# Recognition of a Burkholderia TPR repeat-containing protein by a minibinder

The target is a TPR repeat-containing protein from Burkholderia.

Target sequence: MRIASAKALVIQAMTKPGVYDESLREARALLEAALADDPRDVAILTCLGAVLCDLHLRADARACLTRAIELGSTDRNTFFNLFVAMLGPSTMEEARAVLARGTALDADPATWEAYFDPHAM

Starting binder: SKELRRQAHNARVRVMRKALDKMIANGEDPKDIQDMKDGIEIIKSVPDKGGTPEGVTKQLLSLSDEELDKIAKVLPKLDEQ

Structure prediction before any mutation:
């Protein structure tokens, strides 16, 4: 439920003039509140990571996406979002390896890809 | 939904171009400005070539070290905003 509300706010950020940063910050706040209620939920962590990437808080994004993987995420989007968060501060080899780990996995339909989000909409 | 995906992609590209415009206004090194331009063009092309989430992932995995390095230069500039 809060994941779907956060997704709607990301869509609003992308489509409504003048509310880009505000909508993304609100999506972050919703997901952080959801995470406080369910600290081990890998779908919440995956979506929060995507929002943090769009907010350019990529160190925080790497932390929560690494946590999702440690908790056993099988969602392709967890690995894709970590790849996005790693570009720049990590080596190309490390980033490629993370992206490659996700290729055999299915995407959870409730989550979405950071930046390159062809099916979230 | 194709139009919504286009709008989302365009919104993200606008954020990148805003960062590029700041680099130009600040008088940053022309080579760094060109690297940023090149990286933005690569990022713009990925959804078109990939088409689907699986295709986007394959496209990103197929990028050369040089292409990936140019993408990797764009994102830290956004972090500075």
């Amino acid at each position: 439920m809060r994941i779907a509300s956060a997704k709607a706010l990301v869509i609003q950020a992308m489509t409504k003039p003048g509310v880009y940063d505000e909508s993304l910050r609100e999506a972050r706040a919703l997901l952080e509140a959801a995470l406080a209620d369910d600290p081990r939920d890998v779908a919440i962590l995956t979506c929060l990571g995507a929002v943090l990437c769009d907010l350019h808080l990529r160190a925080d994004a790497r932390a929560c996406l690494t946590r999702a993987i440690e908790l056993g995420s099988t969602d392709r989007n967890t690995f894709f979002n970590l790849f996005v968060a790693m570009l720049g501060p990590s080596t190309m080899e490390e980033a490629r390896a993370v992206l490659a780990r996700g290729t055999a996995l299915d995407a959870d339909p409730a989550t979405w890809e950071a930046y390159f989000d062809p099916h979230a909409m | 939904s194709k139009e919504l995906r286009r709008q989302a992609h365009n919104a993200r590209v606008r954020v990148m171009r805003k960062a590029l415009d700041k680099m130009i206004a600040n008088g940053e090194d022309p080579k760094d400005i060109q690297d940023m331009k090149d990286g933005i063009e690569i990022i713009k092309s990925v959804p078109d070539k990939g088409g689907t989430p699986e295709g986007v992932t394959k496209q990103l995995l197929s990028l050369s070290d040089e292409e990936l390095d140019k993408i990797a230069k764009v994102l830290p500039k956004l972090d500075e905003q």

Every structure and binding outcome described here is computed, not measured.

## Step 1: R12Q+P53L+D79L

With R12Q+P53L+D79L, predicted affinity falls sharply. Binder R12 had formed a salt bridge with target D54, and binder D79 another with target R58, while binder P53 lay against target P118 and H119. The mutant cannot be placed reliably on the target. Losing these charge pairs is a plausible cause, though the mutations are not separated.

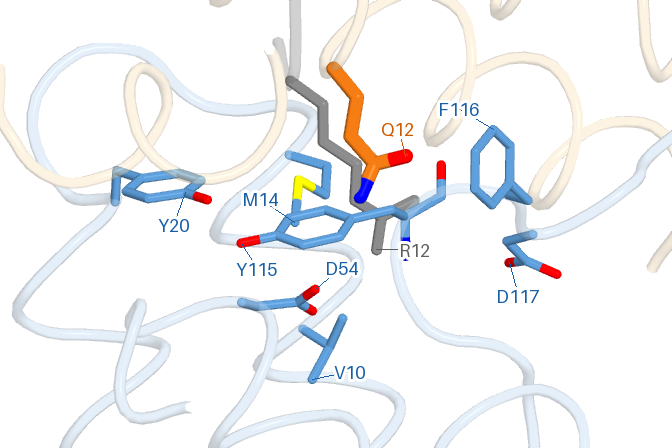
R12Q near target M14, D54 and Y115, with the old side chain gray, the new one orange and target residues blue. These views use one predicted model apiece and draw its polar contacts as dashes; a bond that most other predictions lack is treated as absent in the text.

## Step 2: R12V

R12V alone is predicted to be severely damaging, and again no dependable binding geometry emerges. Besides pairing with target D54, the arginine packs against target M14 and Y115 and hydrogen-bonds to the Y115 backbone. Valine offers neither the reach nor the charge, which suggests that R12 anchors helix 1.

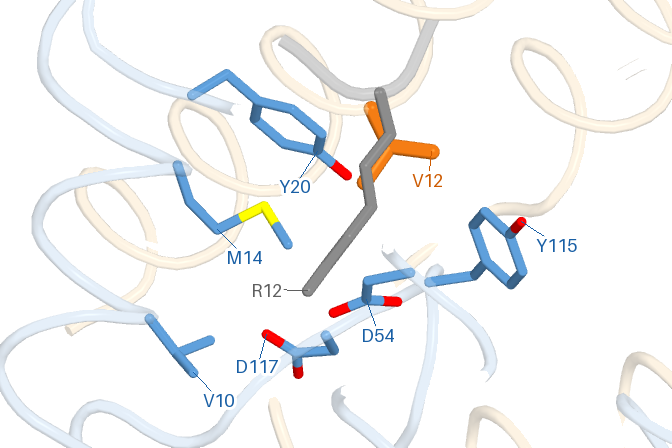
R12V beside target M14, D54 and Y115.

## Step 3: P47F

Predicted affinity rises with P47F, which becomes the incumbent. Like the proline, this helix 2 phenylalanine only grazes target F116, so direct contact does not explain the gain. Elsewhere, binder R5 trades its contacts with target P118 for a salt bridge to D117, and binder R12 gains packing on P118.

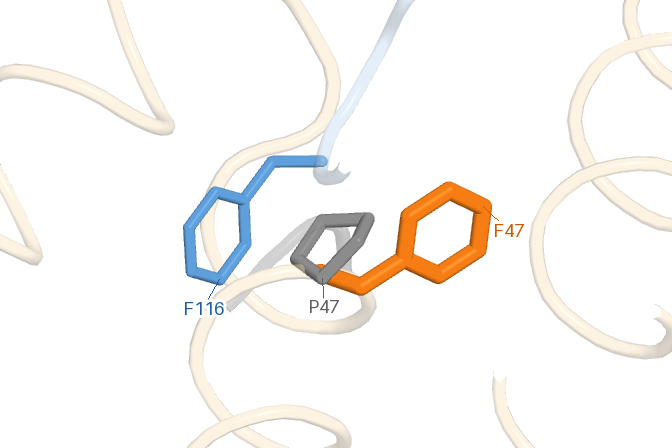
P47F beside target F116.

## Step 4: R5W+V56A+S64E

R5W+V56A+S64E lowers predicted affinity steeply. Binder W5 spreads over target D117, P118 and H119 but forfeits the salt bridge, and loop position 64 remains peripheral. In helix 3, A56 largely gives up valine's packing on target F80 and F116, while binder T57 and L60 also lose contact with target L99. A loosened hydrophobic patch may account for the drop.

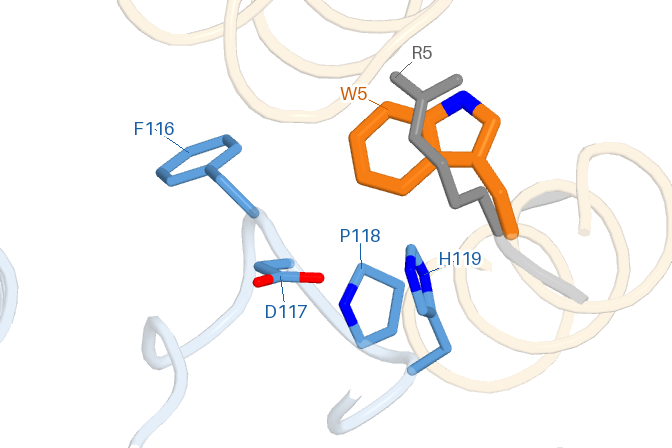
R5W near target D117, P118 and H119.

## Step 5: L4F+F47L+L75Q

The combination L4F+F47L+L75Q is predicted to be damaging. Binder F4 exchanges target M121 for T15 and A120, and L47 packs against target F116. In helix 4, Q75 hydrogen-bonds to target R58 and the H56 backbone but abandons L87 and Y115. These polar bonds may not repay the lost nonpolar contact, although any of the mutations could contribute.

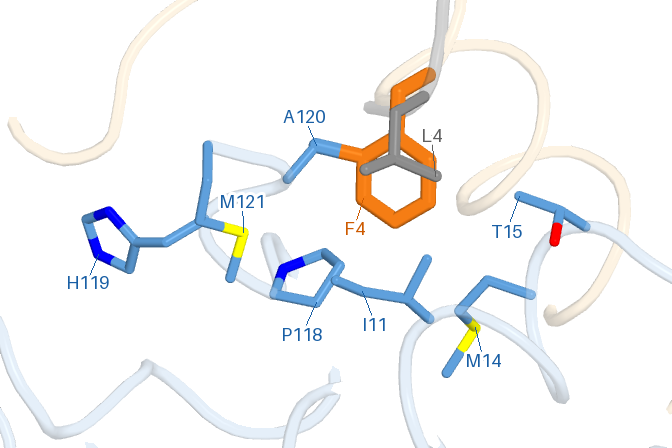
L4F among target I11, T15, A120 and M121.

## Step 6: A11Y+R12Y+T52Y

A large fall in predicted affinity follows A11Y+R12Y+T52Y. Binder Y12 still packs on target M14 and Y115, but a neutral hydrogen bond replaces the salt bridge to D54, and the bond to the Y115 backbone disappears. Binder Y11 shifts from target M14 to Y20, while Y52 finds no lasting partner. The result fits a need for arginine at position 12.

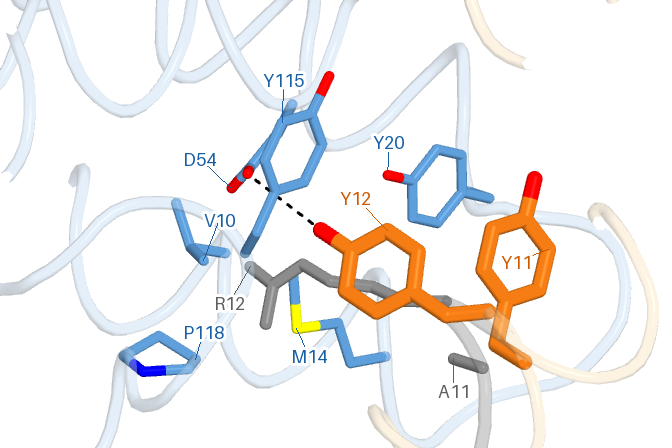
R12Y and A11Y near target M14, Y20, D54 and Y115.

## Step 7: V15P+A25E+T57I

V15P+A25E+T57I is predicted to be tolerated, with no clear gain, so the incumbent stands. Binder I57 extends threonine's contact with target L99 to R76 and F80. Binder P15 loses valine's packing on target Y20, and position 25 stays off the interface. Proline tends to disrupt helices, so a cost in helix 1 may mask a benefit in helix 3.

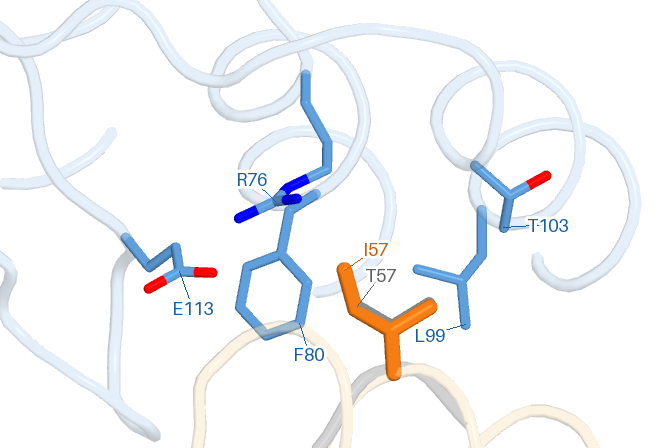
T57I near target R76, F80 and L99.

## Step 8: S1V

Predicted affinity falls with S1V. The binder's terminal serine had made a backbone-to-backbone hydrogen bond with target M121, whereas valine rests against target A120. The new packing apparently fails to compensate, perhaps because an exposed chain end suits a small polar residue.

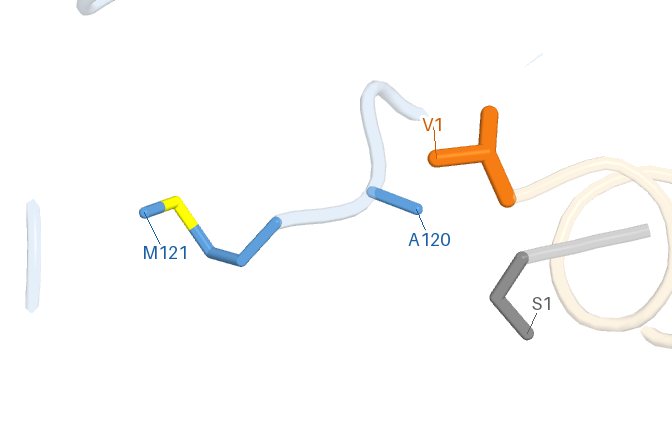
S1V beside target A120 and M121.

## Step 9: T57I+L75F

T57I+L75F is predicted to be advantageous, and both mutations are carried forward. Binder I57 again reaches target R76 and F80 as well as L99. Binder F75 keeps leucine's partners, target R58, L87 and Y115, but presents a broader, aromatic surface. Both plausibly fill hydrophobic sites better, though neither is tested alone.

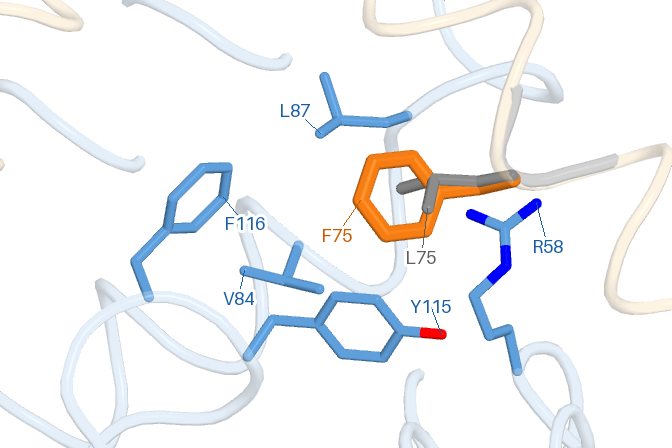
L75F among target R58, L87 and Y115.

## Step 10: L60H+L68M

Under L60H+L68M, predicted affinity falls heavily. Binder L60 had nestled among target F80, F83, L99 and F116, and binder L68 against target F83, M92 and R96. Neither replacement holds a stable contact, and the binder shifts position. Polar histidine seems poorly suited to so nonpolar a pocket, but the methionine may share responsibility.

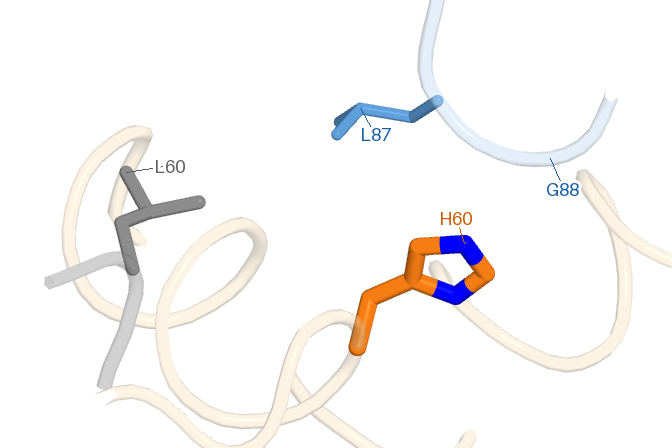
L60H near target L87 and G88, with the old binder superposed on the new pose.

## Step 11: M16K+F75Y+P76E

Predicted affinity rises with M16K+F75Y+P76E, giving a new incumbent. Binder K16 only brushes target Y115, Y75 keeps target R58 and L87 while losing Y115, and E76 lies against target G88 as proline did. Binder L68 and D69 gain packing on target L87 and M92, respectively. Removing a proline may steady helix 4, but the contacts single out no cause.

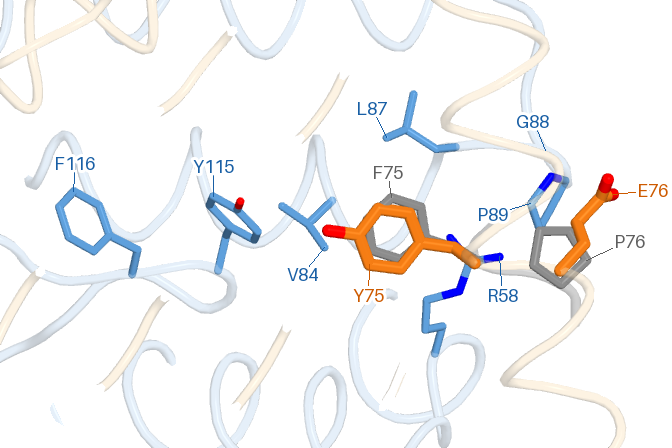
F75Y and P76E near target R58, L87 and G88.

## Step 12: R5K+L61M

R5K+L61M leaves predicted affinity essentially unchanged and is not retained. Binder K5 forms a salt bridge with target D117 but loses arginine's contact with P118. Binder M61 covers target L99 and A100 just as leucine does. Both mutations conserve side-chain character, which probably explains the tolerance.

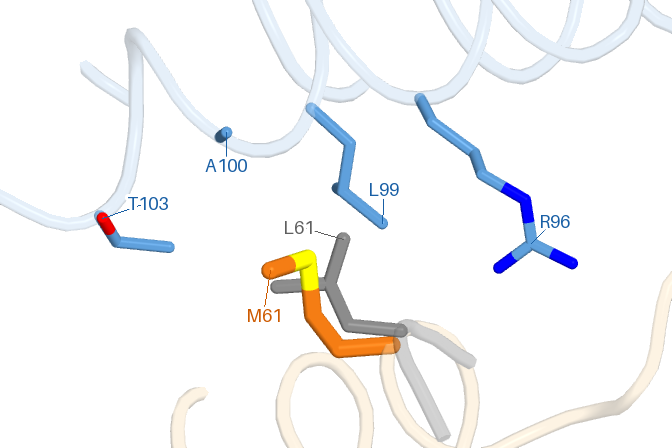
L61M beside target L99 and A100.

## Step 13: R5Y+E54H+L63A

R5Y+E54H+L63A is predicted to be tolerated, without displacing the incumbent. Binder Y5 touches target P118 but no longer D117. Binder H54 loses glutamate's salt bridge to target R76, so that pair appears dispensable here. Binder A63 preserves the hydrogen bond to target R96, which comes from the binder's backbone and needs no particular side chain.

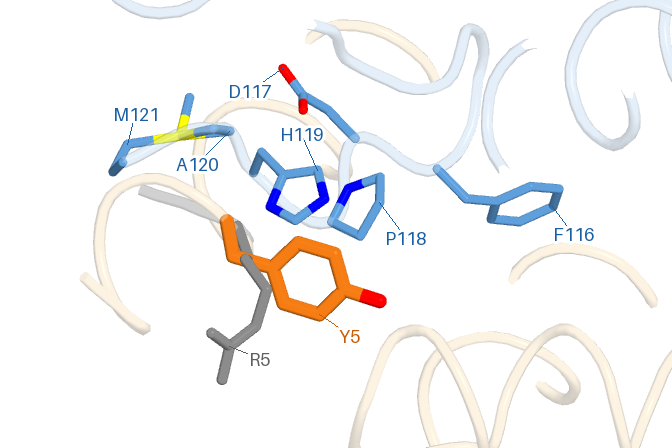
R5Y near target D117 and P118.

## Step 14: R5L+I43V

Predicted affinity holds level with R5L+I43V, and the incumbent stays. Binder L5 moves from target D117 and P118 to H119, while position 43 has no persistent target contact before or after. Unlike position 12, position 5 seems able to do without its positive charge.

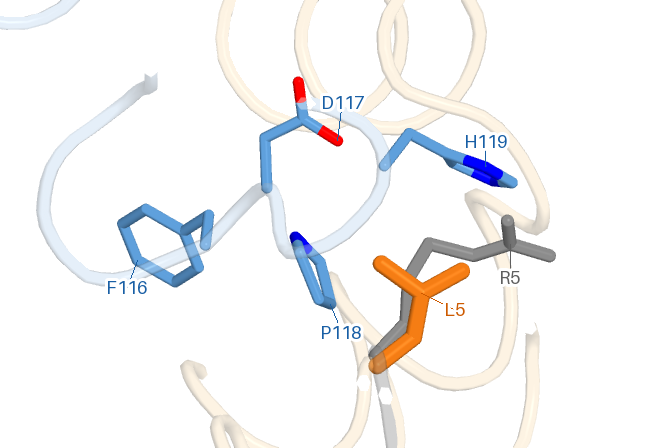
R5L near target D117, P118 and H119.

## Step 15: R14L+F47W+P53F

For R14L+F47W+P53F, predicted affinity falls. Binder L14 loses a marginal contact with target M14, W47 reaches target D117 and P118, and F53 packs against target R76, F80, E113 and H119, also bonding to H119 through its backbone. However, binder E54 loses packing on target R76, and binder I57 on F80. The added bulk may displace established contacts.

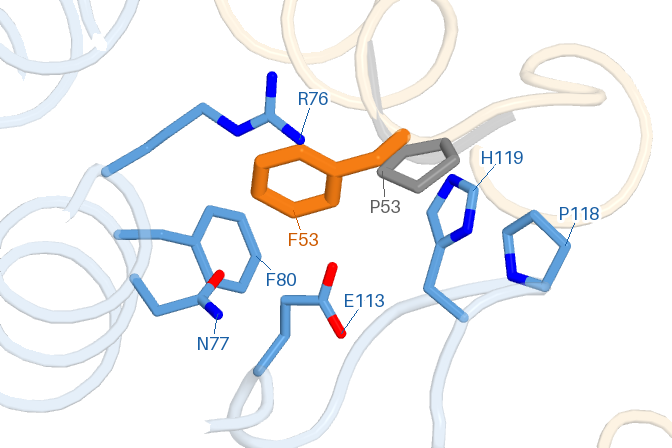
P53F among target R76, F80, E113 and H119.

## Step 16: N10E+D69K

N10E+D69K makes no appreciable difference to predicted affinity and is set aside. Binder position 10 stays clear of the target, and K69 packs on target M92 as aspartate did. Tolerance of the charge reversal is consistent with a contact that involves no ion pair.

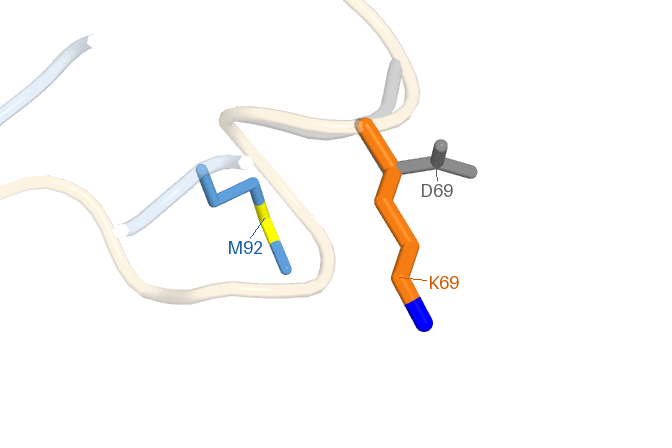
D69K beside target M92.

## Step 17: R5Y+D69E+A72K

R5Y+D69E+A72K is predicted to be damaging. Binder Y5 loses its hold on the target, and E69 scarcely meets target M92. Binder K72 keeps alanine's contact with target L87, adding G88 and a hydrogen bond to the S90 backbone, but binder L68 loses L87. Because R5Y was tolerated in step 13, suspicion falls on helix 4, where lysine may crowd a site suited to alanine.

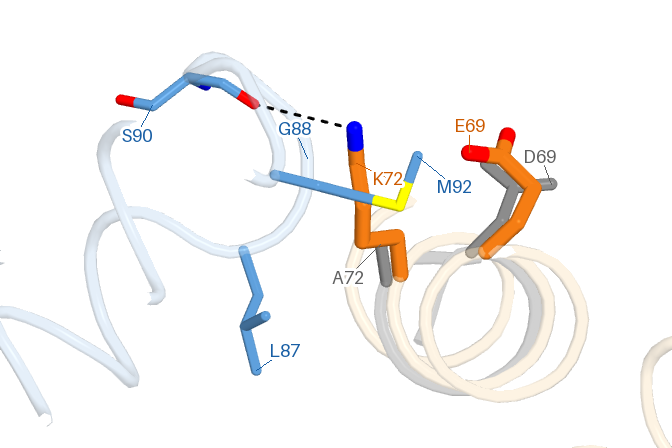
A72K and D69E near target L87, G88, S90 and M92.

## Step 18: E76M

With E76M, predicted affinity is about the same, and glutamate is kept. Binder M76 touches target P89 as well as G88, while binder Y75 exchanges target R58 for F116. This position beside a target loop appears to accept either a charged or a nonpolar side chain.

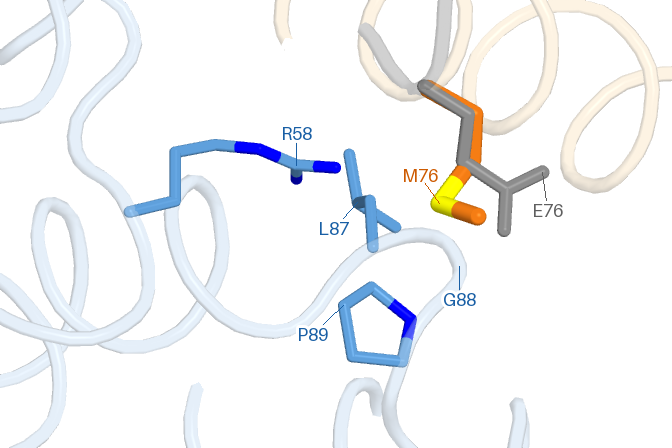
E76M beside target G88 and P89.

## The resulting design

The best design is the incumbent from step 11, carrying M16K+P47F+T57I+L75Y+P76E. Its interface is modelled with confidence, and its predicted affinity is far above that of the starting binder.

Final binder: SKELRRQAHNARVRVKRKALDKMIANGEDPKDIQDMKDGIEIIKSVFDKGGTPEGVIKQLLSLSDEELDKIAKVYEKLDEQ

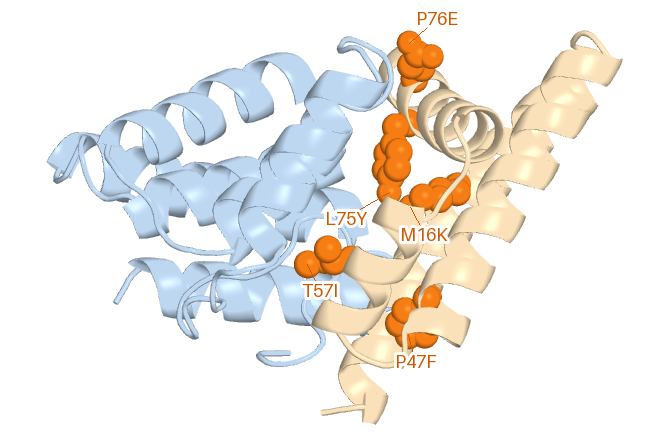
The final complex, with the target pale blue, the binder pale orange and the side chains that differ from the start as orange spheres.

## What this target wants

The predictions favor arginine at binder position 12, pairing with target D54 and lying against M14 and Y115. They also favor aliphatic side chains on the target's hydrophobic surface around F80, F83, L87, M92 and L99: isoleucine at binder position 57, leucine at 60 and 68, and leucine or methionine at 61. An aromatic residue suits position 75, against target R58 and L87. Binder D65 and D79 retain salt bridges to target R96 and R58, though their individual worth is untested. Phenylalanine at 47 and serine at 1 are each preferred in single-mutation comparisons, while positions 5, 54, 63, 69 and 76 allow some variety.

The predictions argue most directly against replacing R12. Evidence from combined mutations also discourages polar residues at 60 or 75, shrinking V56, and added bulk at 53 or 72, since new contacts often come at the expense of existing ones.